Scientist: The target is a bacterial KTSC domain-containing protein: MTLFKKIPVTFADKDYEIRVLYDDASIHVIAFLNNHPANGYRYQIKIPTEFDVERVLGTDVVEELVEMSKNDIIEKRWENLLKVMHENKQRK

The starting nanobody, numbered sequentially along its chain, is: QVQLQESGGGLVQAGGSLRLSCAASGSPISRYEVGWYRQAPGKQRELVAVIIGTTPFYADSVKGRFTISRDNAKNTVYLQMDSLRPEDTAVYYCNAIDMPGEGDEYWGQGTQVTVSS

Folding the sequences together gives this model.
């Protein structure tokens, strides 16, 4: 996958980074902390083979997904995700 | 868990128009990339149009004749089909792909479009 952009987000003294990644089939928006995925949320756009992924990269939907990923961090959803991740380990 | 119900299909003369509707329930349609696919007898299902956010994309065979749109307030996606040709005859399916998560895919049951020459 190719990196399109990185968006830094500093919250609660942690330096998160939202990455927009793509290939010829999909675009992904994922939040990172210390080079690891920061949470379990994934945002994706599936690109039909007939379409140019670069045209989708330039649309407002990518910015909307980046904003959703920022809100997962800033609205304290991170703490809730940590609790869910711990519960999921016990259930697996 | 979105449920999709297509409507608006029927029989139309070549050169005519139809408007298909894909009404969503159980989840906001804005959460999904939404497309129209079609399948003629004995052929593979093919992409007609997809709307991603506010941006529409079209297969070459329908570009300029079909228009996809989304109305989030009505939780519905539309396909306006103009200048219809006999080769547009197919069952038309609405498709939704969940953008949050793992890309779960949902389909309607289809609506028949028949274009007579």
């Amino acid at each position: 996958m190719t990196l399109f952009k990185k968006i830094p987000v500093t919250f609660a003294d942690k330096d998160y980074e939202i990455r927009v990644l793509y290939d010829d089939a999909s675009i992904h928006v994922i939040a990172f902390l210390n080079n690891h995925p920061a949470n379990g949320y994934r945002y994706q756009i599936k690109i039909p083979t007939e379409f140019d992924v670069e045209r989708v990269l330039g649309t407002d939907v990518v910015e909307e997904l980046v904003e959703m990923s920022k809100n997962d961090i800033i609205e304290k959803r991170w703490e809730n995700l940590l609790k869910v991740m711990h519960e999921n380990k016990q259930r697996k | 868990q979105v449920q999709l119900q297509e409507s608006g299909g029927g029989l139309v003369q070549a050169g005519g128009s139809l408007r298909l509707s894909c009404a969503a329930s159980g989840s906001p349609i804005s959460r999904y990339e939404v497309g129209w696919y079609r399948q003629a007898p004995g052929k593979q299902r093919e992409l007609v149009a997809v709307i991603i956010g506010t941006t529409p994309f079209y297969a070459d065979s329908v570009k300029g004749r079909f228009t996809i749109s989304r109305d989030n307030a009505k939780n519905t996606v539309y396909l306006q089909m103009d200048s219809l040709r006999p080769e547009d005859t197919a069952v038309y399916y609405c498709n939704a792909i969940d953008m949050p998560g793992e890309g779960d895919e949902y389909w309607g049951q289809g609506t028949q479009v028949t274009v007579s020459s």

Colleague: All structures and binding outcomes here come from computed models, not measurements.

Scientist: The first round is F57S, in the binder's CDR2. What does Phe57 touch?

Colleague: The starting complex is too uncertain to say. The change is a predicted loss, and with serine's placement equally uncertain, no contact explains it.

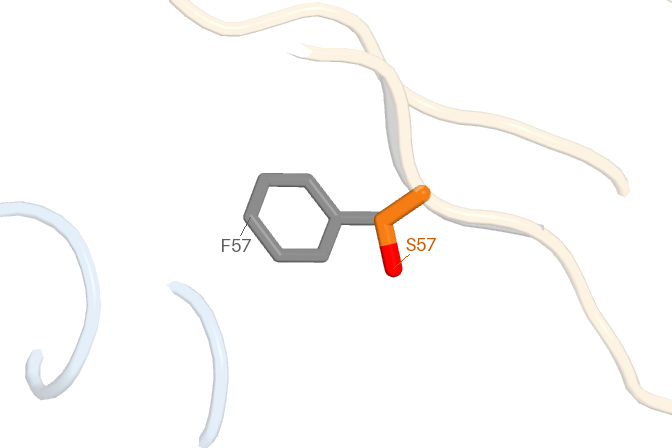
F57S, with the old binder overlaid on the new pose, the old side chain gray and the new orange; target residues, blue in close-ups, are too distant to appear. Dashes in these pictures mark polar contacts in a single prediction; the description keeps to bonds found in a majority of the models.

Scientist: What about F57Y, adding a hydroxyl to that ring?

Colleague: It is expected to reduce affinity. There is still no reliable binding mode to interpret, and the parent sequence stays.

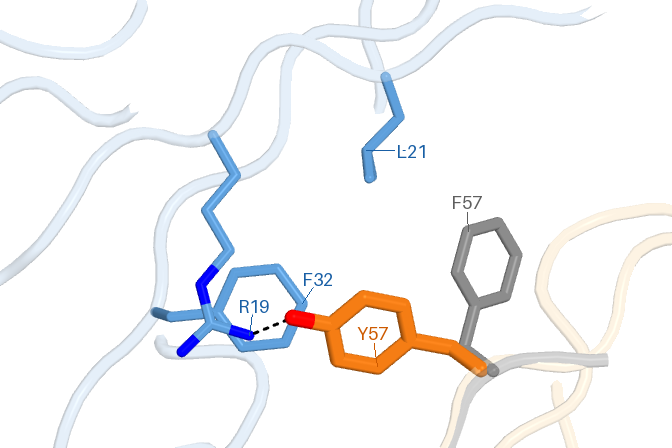
F57Y, with the old binder overlaid on the new pose, near target Arg19, Leu21 and Phe32.

Scientist: And T54S, in CDR2, where Thr54's contacts are also unknown?

Colleague: A predicted gain, so this becomes the parent sequence. The complex now has a credible arrangement, with Ser54 hydrogen-bonding to target Glu64 through both backbone and side chain. Dropping the methyl may help the loop settle against that helix.

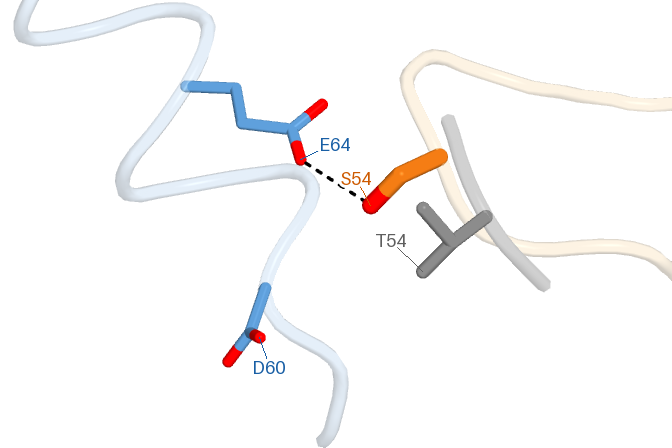
T54S, with target Asp60 and Glu64.

Scientist: Next is G53Y+P100I. Gly53 grazes target Glu64, and Pro100, in CDR3, rests on target Tyr43.

Colleague: The pair is expected to enhance affinity, and both changes carry forward. Tyr53 lies against target Glu64 and Leu65, Ile100 keeps the Tyr43 contact, and binder Glu33 gains one with target Lys46. Covering more of the helix may outweigh the loss of Ser54's hydrogen bonds, though neither change can be credited alone.

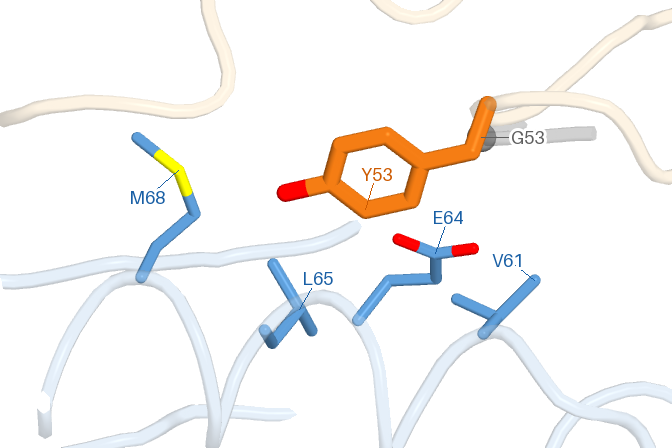
G53Y, with target Val61, Glu64, Leu65 and Met68.

Scientist: E102D shortens a CDR3 side chain that only brushes target Gln44 and Lys46. Does that matter?

Colleague: Predicted affinity is essentially unchanged, so Glu102 stays. Aspartate keeps the charge and the same faint contacts, suggesting that length matters little here.

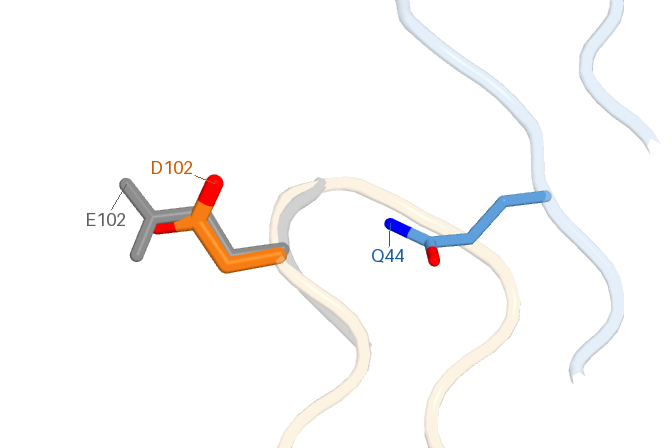
E102D, with target Gln44.

Scientist: Then V50K+I100W? Val50, in CDR2, skims target Pro48 and Phe51, while Ile100 sits against target Tyr43.

Colleague: That gives a predicted loss. Lys50 meets Pro48 and Trp100 still meets Tyr43, but binder Glu33 loses target Lys46, and binder Leu47 loses target Glu50. Either larger side chain might be nudging the surfaces apart.

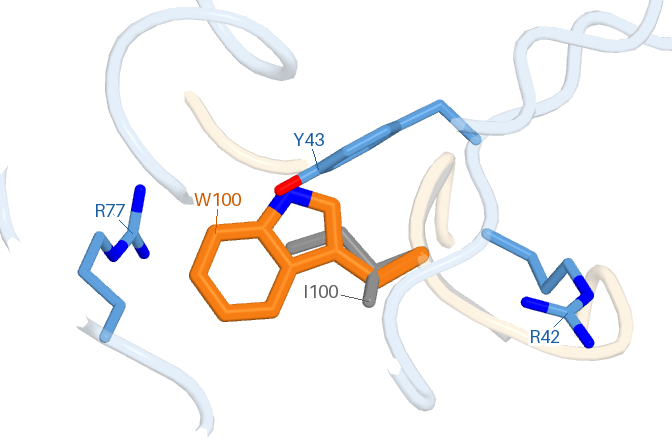
I100W, with target Arg42, Tyr43 and Arg77.

Scientist: How does T55L fare? Thr55, in CDR2, nestles against target Thr59 and Val61.

Colleague: It is expected to reduce affinity sharply. Leucine keeps both neighbors, but binder Phe57 loses target Thr59, and binder Lys63 is no longer near the like-charged target Arg55. That second shift should help, so I suspect the extra bulk displaces the loop at a greater cost.

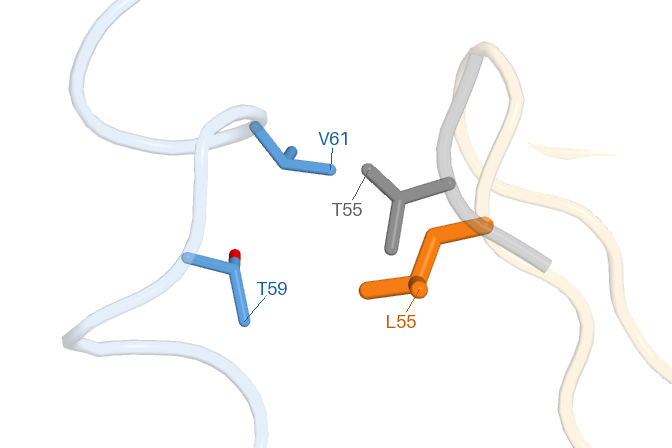
T55L, with target Thr59 and Val61.

Scientist: In CDR3, Ile97 leans on target Lys46. What does I97W do?

Colleague: The predicted loss is large. Tryptophan still touches Lys46, but binder Gly103 loses its backbone hydrogen bond to that lysine, and binder Glu33 leaves target Ile45. The big ring probably crowds this stretch of target strand.

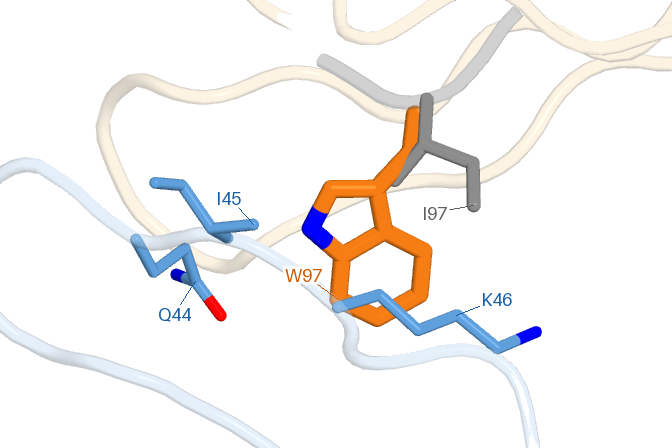
I97W, with target Gln44, Ile45 and Lys46.

Scientist: Now A59W+M99D. Ala59, in CDR2, hardly reaches target Phe51. Met99, in CDR3, pairs its backbone with target Gln44 and lays its side chain on Ile45.

Colleague: Together they bring a large predicted loss, and the binder no longer has a dependable placement. A charge beside hydrophobic Ile45 could be costly, as could tryptophan's bulk, but the two cannot be separated.

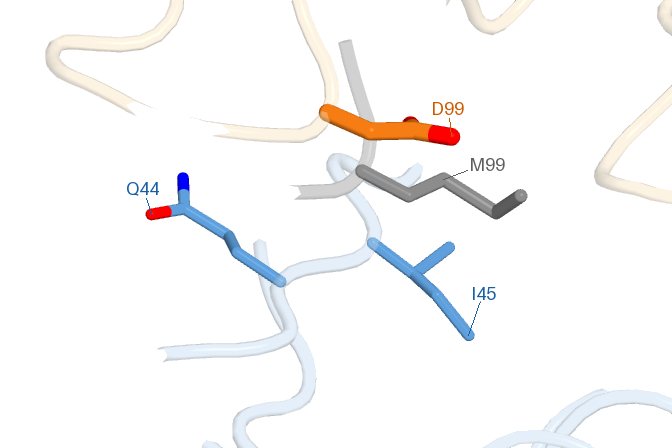
M99D, with target Gln44 and Ile45.

Scientist: Ile52, in CDR2, contacts target Ile45 and Val61. How about I52F?

Colleague: This is expected to reduce affinity. Phenylalanine keeps both partners, binder Tyr53 reaches target Met68, and binder Ser54 regains a hydrogen bond to Glu64, so the contacts don't explain it. A flat ring may simply fit less well there.

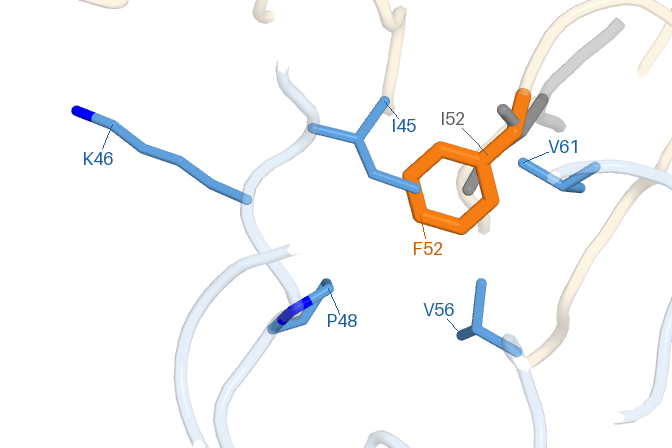
I52F, with target Ile45, Lys46, Pro48, Val56 and Val61.

Scientist: Consider F57S+Y58T. Phe57 now rests on target Phe51, Val56 and Thr59, and its neighbor Tyr58 lightly touches Phe51 and Arg55.

Colleague: Predicted affinity falls steeply, and the binding mode becomes uncertain. Replacing two aromatics with small polar residues plausibly uncovers a hydrophobic patch on the target.

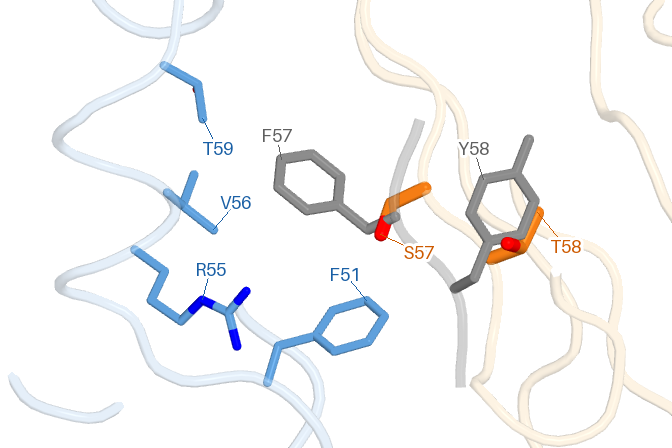
F57S+Y58T, with target Phe51, Arg55, Val56 and Thr59.

Scientist: What of I52V+Y53N? Ile52 bridges target Ile45 and Val61, and Tyr53 covers Glu64 and Leu65.

Colleague: Another large predicted loss. Val52 keeps its partners, but Asn53 reaches only Glu64. Binder Glu33 loses target Ile45 and Lys46, and binder Gly101 loses its backbone pairing with target Arg42. A restored Ser54 hydrogen bond and a new contact between binder Phe57 and target Val61 apparently cannot offset the reduced hydrophobic cover.

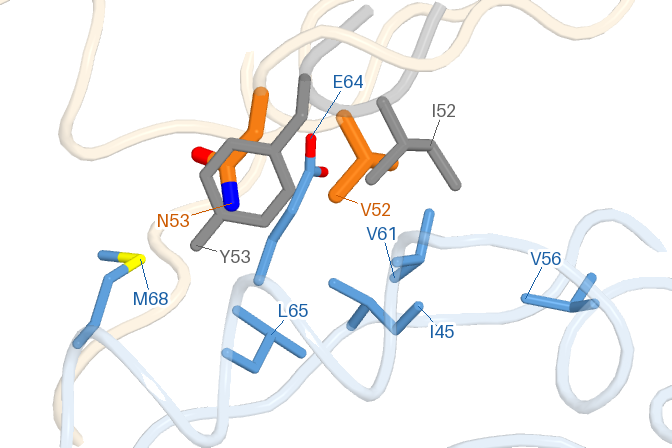
I52V+Y53N, with target Ile45, Val56, Val61, Glu64, Leu65 and Met68.

Scientist: And F57L+G103S? Phe57 spans target Phe51, Val56 and Thr59, while the backbone of Gly103, in CDR3, hydrogen-bonds to target Lys46.

Colleague: The combination is expected to reduce affinity. Leu57 retains only Phe51. Ser103 hydrogen-bonds to target Gln44 and touches Lys46, but lacks the backbone bond. Those losses seem to matter more than binder Tyr53 reaching Met68 and binder Ser54 bonding to Glu64 again.

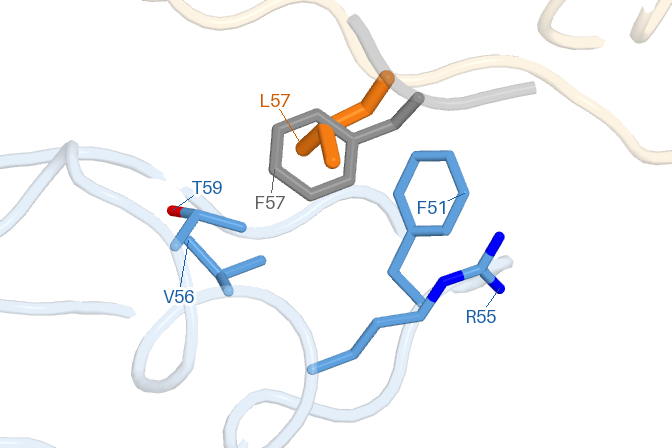
F57L, with target Phe51, Arg55, Val56 and Thr59.

Scientist: D98N+G103I alters CDR3 twice. Asp98 just grazes target Gln44, and Gly103 has that bond to Lys46.

Colleague: A substantial loss is predicted. Asn98 still only grazes Gln44, and Ile103 lies against it without the Lys46 bond, although binder Tyr53 gains target Met68. Both replacements of Gly103 lose that bond, hinting that the loop needs glycine's flexibility, but neither comes alone.

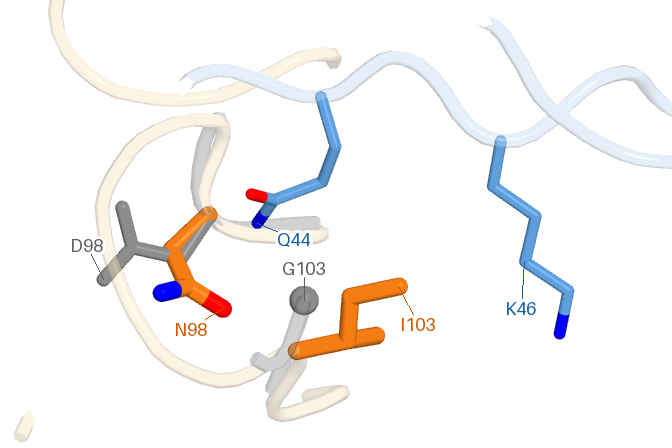
D98N+G103I, with target Gln44 and Lys46.

Scientist: What happens with T55Y+F57E? Thr55 touches target Thr59 and Val61, and Phe57 touches Phe51, Val56 and Thr59.

Colleague: They are expected to reduce affinity greatly, and no trustworthy arrangement remains. Bulk at binder position 55 and a charge facing the hydrophobic patch are both plausible causes.

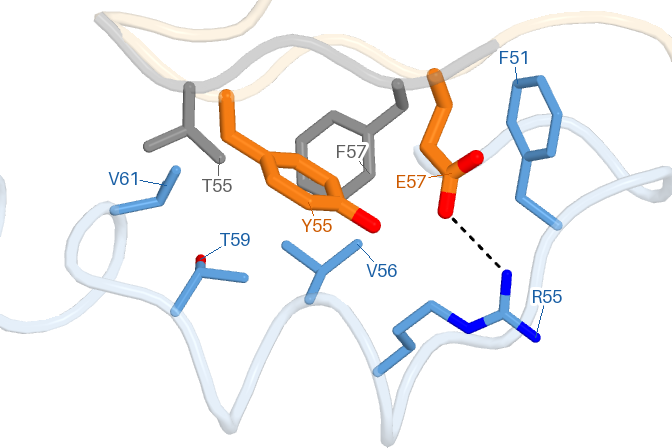
T55Y+F57E, with target Phe51, Arg55, Val56, Thr59 and Val61.

Scientist: Y53L replaces the ring lying on target Glu64 and Leu65. What follows?

Colleague: A predicted gain, making this the parent sequence. Leu53 contacts Glu64, Leu65 and Met68, and binder Ser54 hydrogen-bonds to Glu64 again. Binder Thr55 loses target Val61, and binder Gly101 its pairing with Arg42. A compact hydrophobic side chain seems to suit the helix's leucine and methionine better than tyrosine does.

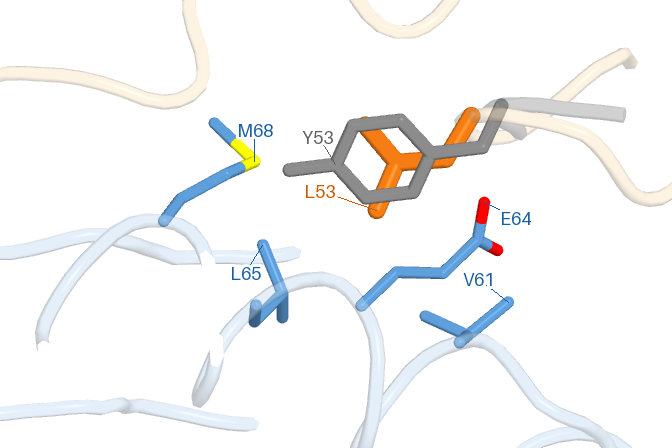
Y53L, with target Val61, Glu64, Leu65 and Met68.

Scientist: Then L53W+G101L? Leu53 has those three helix contacts, and Gly101, in CDR3, makes a backbone hydrogen bond to target Gln44.

Colleague: The models give a large loss in affinity. Trp53 keeps all three, while Leu101 trades its bond for contact with target Tyr41. Binder Thr55 regains Val61 and binder Ile100 pairs with the Arg42 backbone, but binder Glu33 loses Ile45 and Lys46, and Ser54 its Glu64 bond. The added bulk probably shifts both loops.

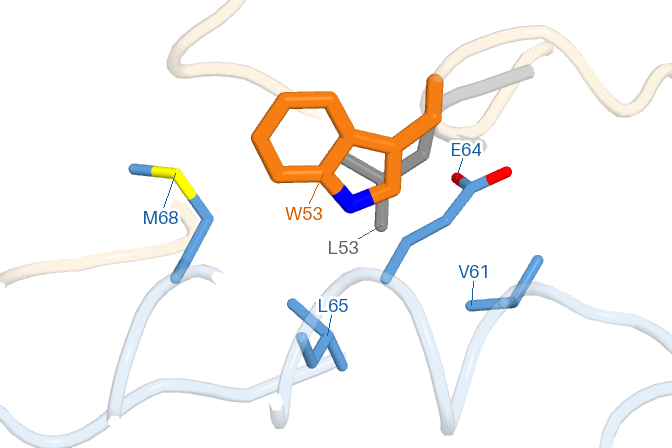
L53W, with target Val61, Glu64, Leu65 and Met68.

Scientist: How about F57N+I100T? Phe57 currently meets target Phe51, Arg55, Val56 and Thr59, and Ile100 meets Tyr41 and Tyr43.

Colleague: This is expected to reduce affinity severely. Asn57 keeps Phe51 and hydrogen-bonds to Arg55, and Thr100 keeps only Tyr43. Binder Leu53 swaps target Met68 for Val61, and binder Gly101 pairs with Arg42 again. The added hydrogen bonds apparently cannot replace the lost hydrophobic contact.

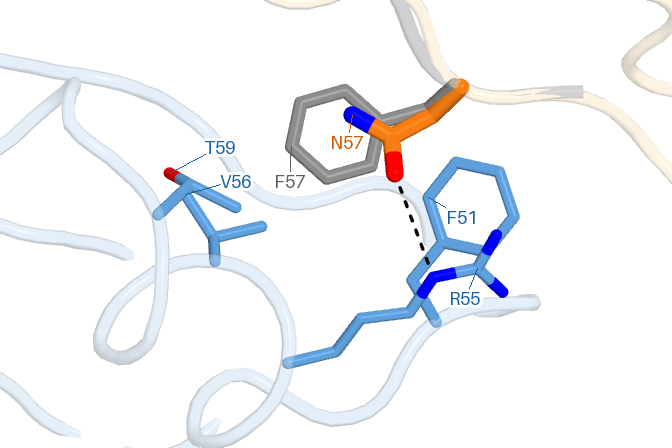
F57N, with target Phe51, Arg55, Val56 and Thr59.

Scientist: And I97L, where Ile97 rests against target Lys46?

Colleague: No real difference is predicted, so Ile97 stays. Leucine makes the same contact, suggesting that similar size is enough here.

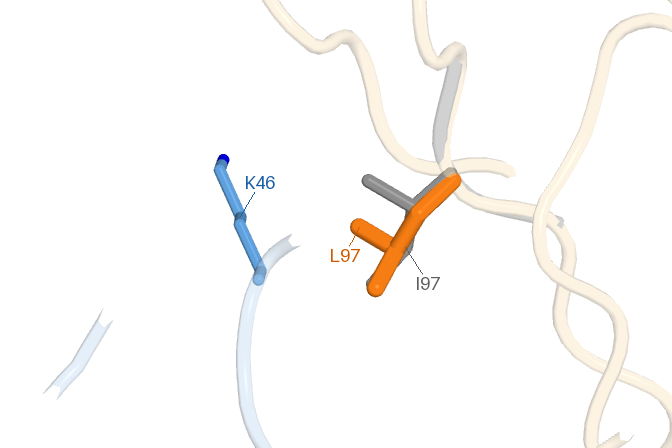
I97L, with target Lys46.

Scientist: Which design comes out best overall?

Colleague: The one carrying G53L+T54S+P100I, with a confidently modelled interface and a large predicted gain over the start: QVQLQESGGGLVQAGGSLRLSCAASGSPISRYEVGWYRQAPGKQRELVAVIILSTPFYADSVKGRFTISRDNAKNTVYLQMDSLRPEDTAVYYCNAIDMIGEGDEYWGQGTQVTVSS

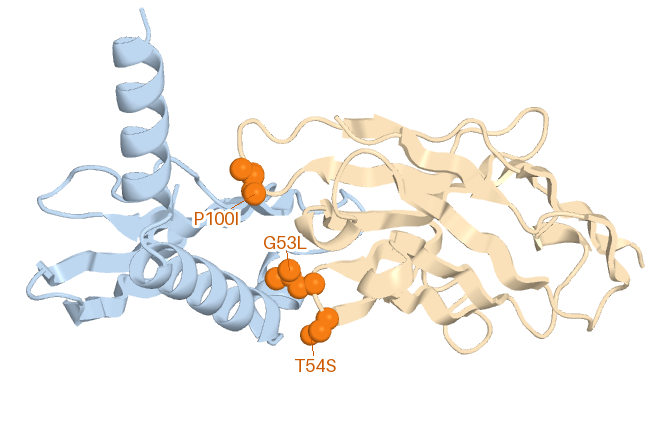
The whole final complex, with the target pale blue, the binder pale orange and side chains that differ from the start as orange spheres.

Scientist: So what does this target want from a binder?

Colleague: The predictions favor close-fitting hydrophobic side chains supported by a few hydrogen bonds. In CDR2, that means Ile52 against target Ile45 and Val61, medium-sized Leu53 against Glu64, Leu65 and Met68, and small Ser54 bonding to Glu64. Compact Thr55 meets target Thr59, and aromatic Phe57 covers Phe51, Arg55, Val56 and Thr59. Framework Leu47 adds contact with target Pro48, Glu50 and Phe51.

Along the target strand, they favor isoleucine or leucine at binder position 97 against Lys46, Met99 on Ile45 with its backbone paired to Gln44, and Ile100 on Tyr41 and Tyr43. Binder Gly101 and Gly103 bond through their backbones to Gln44 and Lys46. Glu33, in CDR1, touches Ile45 and Lys46 and hydrogen-bonds to the latter's backbone, while binder position 102 accepts either acidic residue.

The clearest thing to avoid is extra bulk at binder positions 52, 55 and 97. The predictions also disfavor polar replacements for the hydrophobic contacts and side chains on those two glycines, though that evidence comes mostly from paired changes.